Side-chain recognition in a minibinder for cellular retinoic acid-binding protein 1

Cellular retinoic acid-binding protein 1 is a small chordate protein that carries retinoic acid within cells. The site considered here spans several of its β-strands, the adjoining loops and its helices, and mixes nonpolar with charged side chains.

Target sequence: MVEQDNMDAYLAALDINFALRKIVCLLKPTKEITHDPATGTMKIKTITTFKNFFMDFVIGKEFTEDLGPVDGRTCQTTVSWEGDKLLCVQRGEKQGRGWTHWLEGNKLHLELRVEDVVAKQVFQKE

Starting binder, 63 residues: PSEADLPFVRALNGENAHLPIGRFRYSQDEPSEADRREIERLAREDGMTLDQFLDRMADFIRQ

Predicted structure:
Amino acid sequence: MVEQDNMDAYLAALDINFALRKIVCLLKPTKEITHDPATGTMKIKTITTFKNFFMDFVIGKEFTEDLGPVDGRTCQTTVSWEGDKLLCVQRGEKQGRGWTHWLEGNKLHLELRVEDVVAKQVFQKE
Amino acid sequence: PSEADLPFVRALNGENAHLPIGRFRYSQDEPSEADRREIERLAREDGMTLDQFLDRMADFIRQ
């Protein structure tokens, strides 16, 4: 069972135009997550019908995210463990921007945050 | 306590003991042909190729 909630409002709060918001809400990607505990590296491969996307980071290490092609912003981003949740803080122009992943049974949860807007997605483990 | 003991990391390991790979999908199927045409139409009306459009979305897709 998968769910998506409030994604349009989250994207609108980031000044994303209607066409982009519509397409993002139509994409239901598969995520492949790889973690190397020896290096603290995490890799997230996002698979869609049209193309694949990649995110690499070292947990606990701040990096620069170039979000400019869509919202004209860059962020200083840190991903860390908060208890058993993977917490991302994206520090930049917009306050409270970030996301959190956690597991409940065979479900991967994603919470997306910007200012006072919260969106959620739920993925099913294959 | 090491990262290997975290529930998130243990769930990624599944039955694979070496390099953990977790694979998670929306339950919805691929976009219908009508949805694919709509996606392509929206990109074209915004003045971009589909590839350019998807590259603009990359940061929101990969989170």

The binder presents three helices and a strand to this site. Each variant is made from the best design so far, the incumbent, and compared with it. All structures are computer models, and all effects on binding are predicted from them rather than measured.

As a result of the binder replacements F24A, Y26L and D59P, predicted affinity is neither gained nor lost. The binder strand shifts register: L26 takes over from F24 the backbone hydrogen bond to target K31 and the packing against target I33, L108 and K125, while A24 pairs with target I33. One nonpolar side chain appears to stand in for another, and the starting design remains the incumbent.

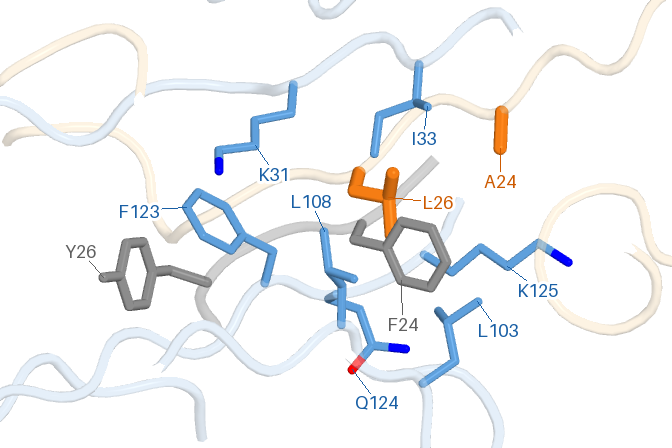
Y26L and F24A, with the old binder laid onto the new pose, old side chains gray, new ones orange and target residues, including K31, I33 and L108, blue. Only one of the repeated predictions is pictured each time, with dashes for its possible hydrogen bonds; the text goes by what most predictions agree on, which may be fewer bonds.

The variant D51L is predicted to bind about as well as the incumbent and is set aside. Leucine cannot keep the aspartate's salt bridge to target K51, which suggests that the bridge contributes little, although the new residue's placement is uncertain.

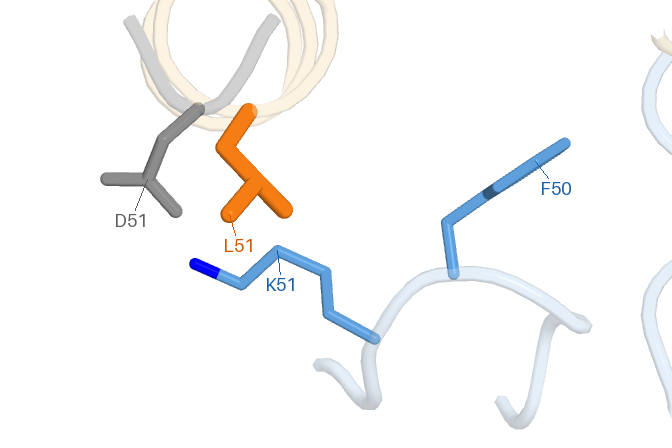
D51L beside target F50 and K51.

The binding prediction for F24A, Y26F and F60I is a large gain. The strand shifts again, seating F26 among target I33, L103, L108 and F123, and binder G22 adds a backbone hydrogen bond to target H35. I60 only grazes target L11, L14 and I16, against which F60 rested. Better strand pairing may be responsible, but no single replacement can be credited. All three are carried forward.

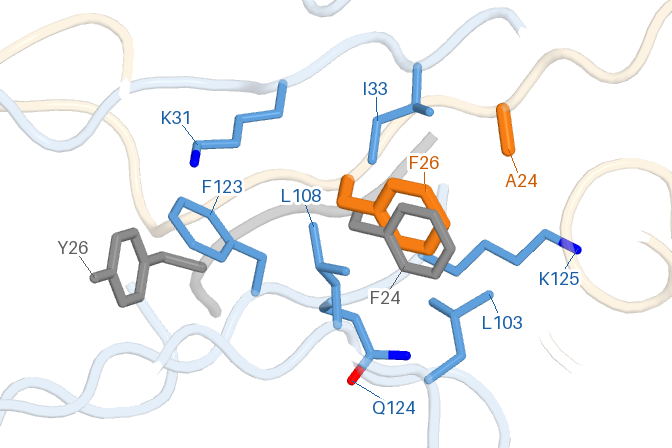
Y26F and F24A near target K31, I33, L103 and F123, with the old binder laid onto the new pose.

With L54Y, computed affinity neither rises nor falls. Tyrosine keeps the leucine's contacts from the third helix to target F50, K51 and F53 and also reaches target L27. There seems to be room for a ring but no reward for it, and leucine stays.

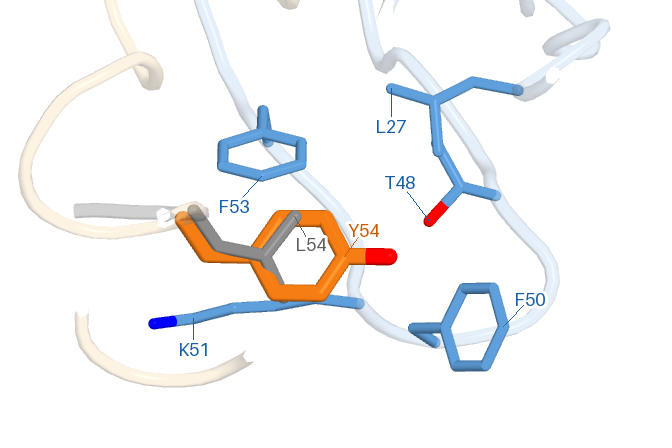
L54Y among target L27, F50, K51 and F53.

Pairing F26L with D51E brings no predicted change from the incumbent, which stands. Binder L26 keeps the backbone bond to target K31 and touches target I33, L108 and K125, while E51, like D51, scarcely meets target K51. An aromatic ring at binder position 26 therefore appears dispensable.

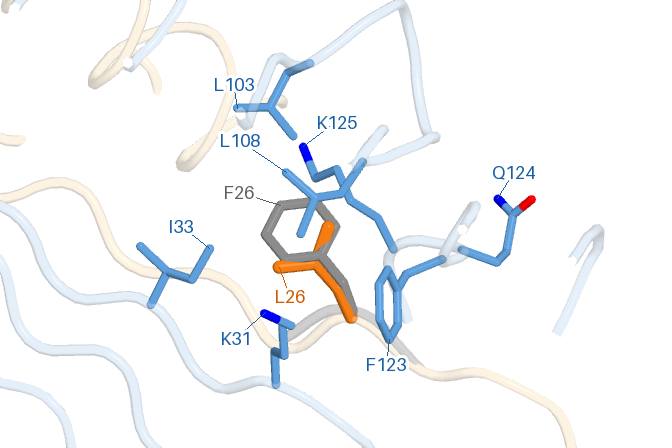
F26L near target K31, I33, L108 and K125.

For L42R with R62M, the prediction is a loss of binding, and neither is kept. R42 still lies against target K22 and I23, placing a positive charge beside a lysine. M62 stays on target F53 but exchanges target M55 for F54. Charge repulsion is a plausible cause, though the two effects are not separated.

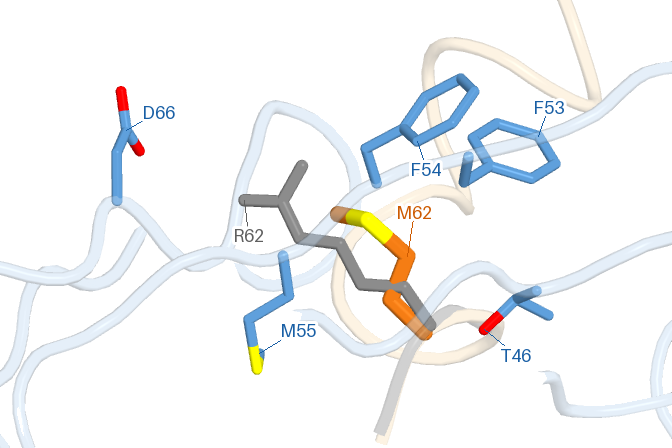
R62M beside target F53, F54 and M55.

As a result of I39Y, much predicted affinity is lost. The isoleucine, in the second helix, fits among target I23, L26 and F50, whereas tyrosine loses touch with target L26. This nonpolar patch probably suits a compact branched chain better than a long ring with a polar tip, and isoleucine is retained.

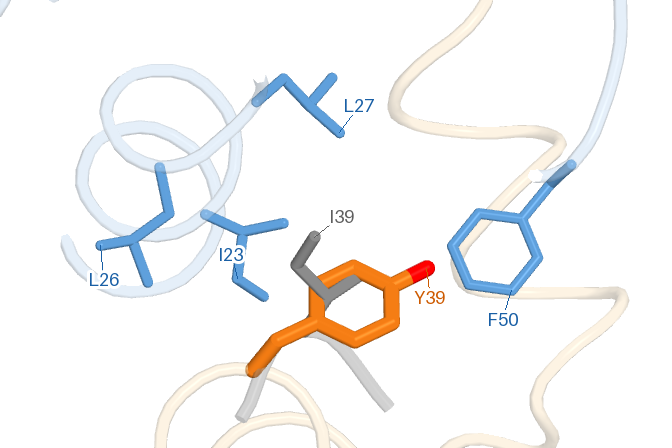
I39Y among target I23, L26, L27 and F50.

The variant A43L is a large predicted improvement on the incumbent and takes its place. One helical turn from binder I39, alanine hardly reaches target I23. Leucine settles against it, and neighbouring binder L42 gains contact with target A19. The longer chain presumably fills a gap and shields nonpolar surface from water.

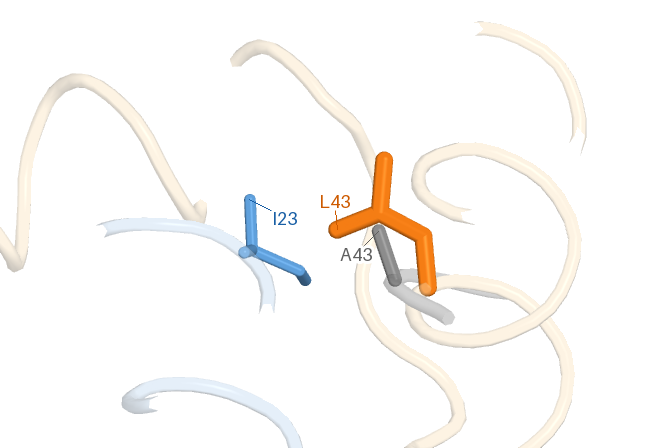
A43L opposite target I23.

The computed outcome for P7R with E30Q is a gain in binding, and both are carried forward. In the first helix, proline has no consistent partner, whereas arginine forms a salt bridge with target D84. Loop residue Q30 only brushes target K28 and T30. The new ion pair is the likelier explanation, but it is not tested alone.

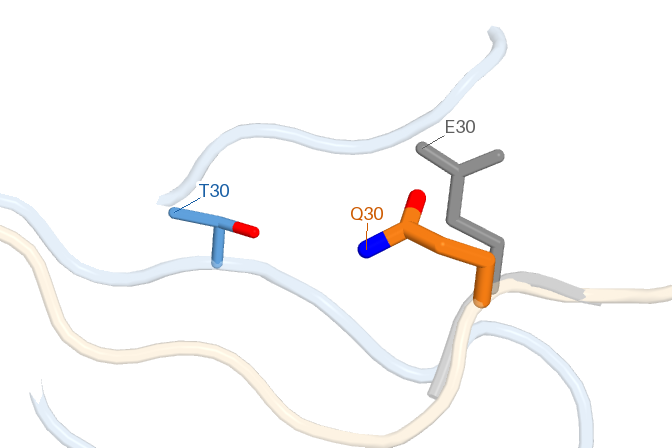
E30Q near target T30.

With A24V, F26K and Q30T together, predicted affinity falls sharply, and the incumbent holds. V24 adds contacts with target I33 and K125, and binder T30 remains peripheral. K26 preserves the backbone pairing but loses target L103 and K107. A charge among target L108 and F123 may be costly, as may added bulk at binder position 24.

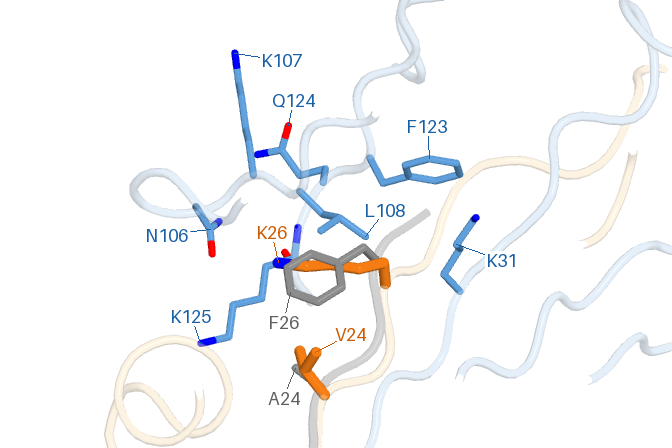
F26K and A24V near target K31, L108, F123 and K125.

The replacement Q28L leaves modelled binding level with the incumbent and is not adopted. This loop residue gives up target V2, reaches target P29 and Q121, and makes a backbone hydrogen bond to that proline. The exchanges apparently balance.

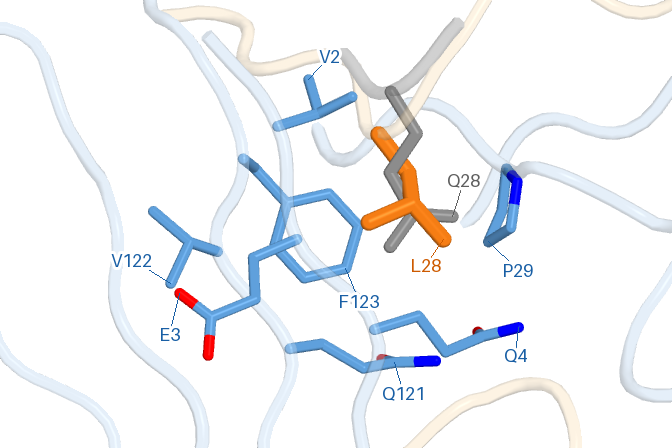
Q28L among target V2, P29, Q121 and F123.

The binding prediction for D59W is no change. Aspartate lies against target D66 and L67, while tryptophan spreads across target L14, I16, L67, G68 and P69. The contacts do not explain why the wider coverage earns nothing, and aspartate stays.

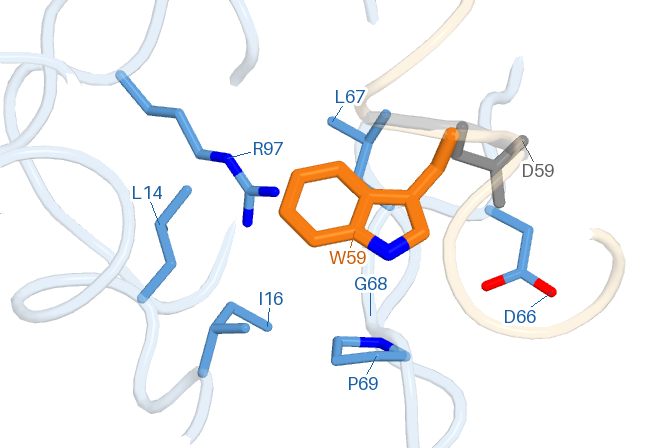
D59W near target L14, I16, L67 and P69.

As a result of V9Y and D35W, predicted affinity is lost, so both are dropped. Y9 keeps target P37 but loses target H35. W35 still touches target L26 but cannot form the aspartate's salt bridge to target K28. Either loss could account for the decline.

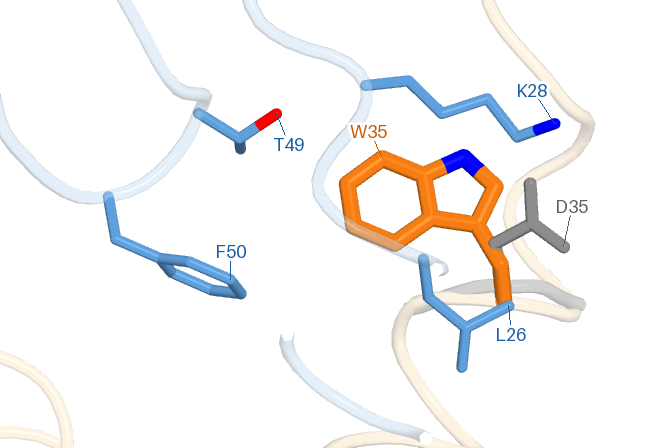
D35W beside target L26 and K28.

The variant R62G is expected to match the incumbent, which remains in place. The arginine's packing against target F53 and M55 disappears, and a backbone hydrogen bond to target T46 appears. Either the side chain contributes little or the new bond compensates.

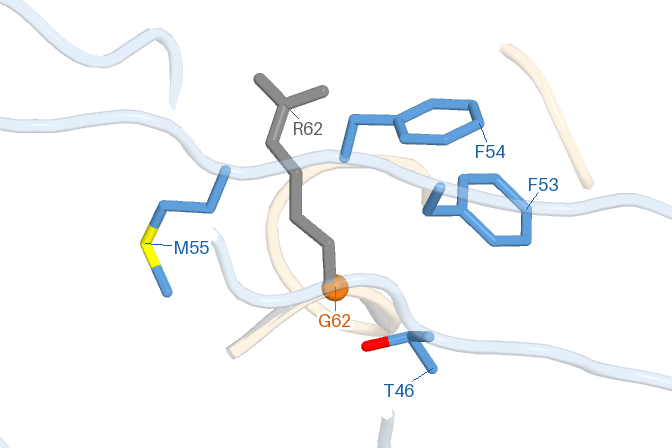
R62G near target T46, F53 and M55.

For F26Y with I61W, the prediction is a large loss of binding, and neither is retained. Y26 keeps every partner of F26 but brings a hydroxyl into largely nonpolar surroundings. W61 adds target T46 and T48 to its contacts with target L27 and F53, while binder I39 parts from target F50. Hydroxyl burial or crowding by tryptophan may be at fault.

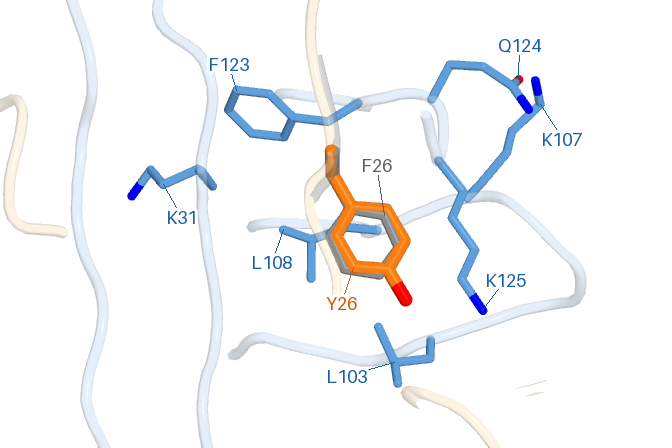
F26Y among target L103, L108 and F123.

When Q28L is combined with D59P, predicted affinity is neither gained nor lost, and the incumbent stays. L28 again pairs with the backbone of target P29, while P59 keeps target L67 and trades target D66 for V70. Although proline often disturbs helices, it seems tolerated this near the binder's end.

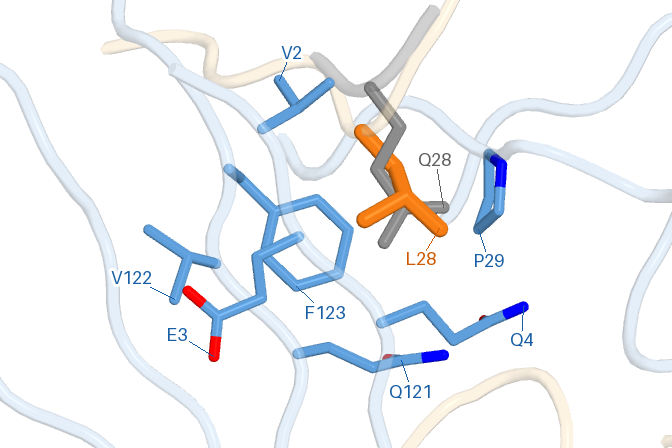
Q28L near target V2, P29 and F123.

The combination of L12N, D29F and F53M is a large predicted regression from the incumbent and is discarded. N12 exchanges packing against target I33 and L103 for a hydrogen bond to the backbone of that isoleucine. F29 touches target V2 as aspartate did. M53 holds target L20 and I23 but loses V24 and L27. Thinner packing in these two nonpolar patches is a reasonable, if unproven, cause.

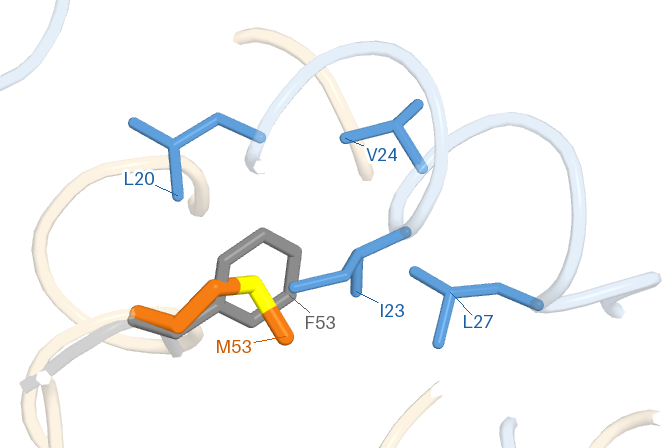
F53M among target L20, I23, V24 and L27.

The best design in the series carries P7R, F24A, Y26F, E30Q, A43L and F60I. It is predicted to bind far better than the starting design, and its interface is modelled with confidence.

Its sequence: PSEADLRFVRALNGENAHLPIGRARFSQDQPSEADRREIERLLREDGMTLDQFLDRMADIIRQ

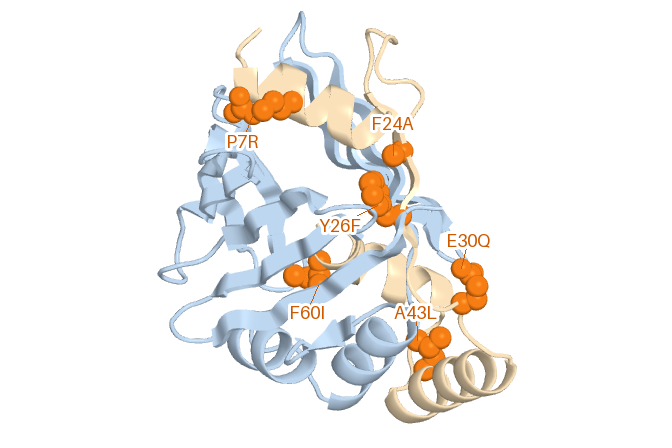
The whole final complex, with the target pale blue, the binder pale orange and side chains that differ from the start as orange spheres.

The predictions favor a binder that covers two nonpolar regions of this target. At the target's sheet, binder residues 22, 24 and 26 pair with the backbone of target H35, I33 and K31. The favored arrangement has alanine at position 24 and phenylalanine or leucine at 26, with nonpolar binder F8 and L12 covering target I33 and L103. Around target I23, it has aliphatic side chains at binder positions 39, 42 and 43 and phenylalanine at 53. The evidence is cleanest for I39 and L43, whose positions are varied singly. Binder R7 and D35 supply charges complementary to target D84 and K28.

The predictions disfavor tyrosine at binder position 39. Less certainly, because the replacements come in groups, they argue against polar or charged groups at 12, 26 and 42, large rings at 9, 35 and 61, and methionine at 53. Binder positions 28, 51, 54 and 59 accept the alternatives tried, and 62 accepts glycine, but none of these changes brings a predicted gain, even where it enlarges the contact.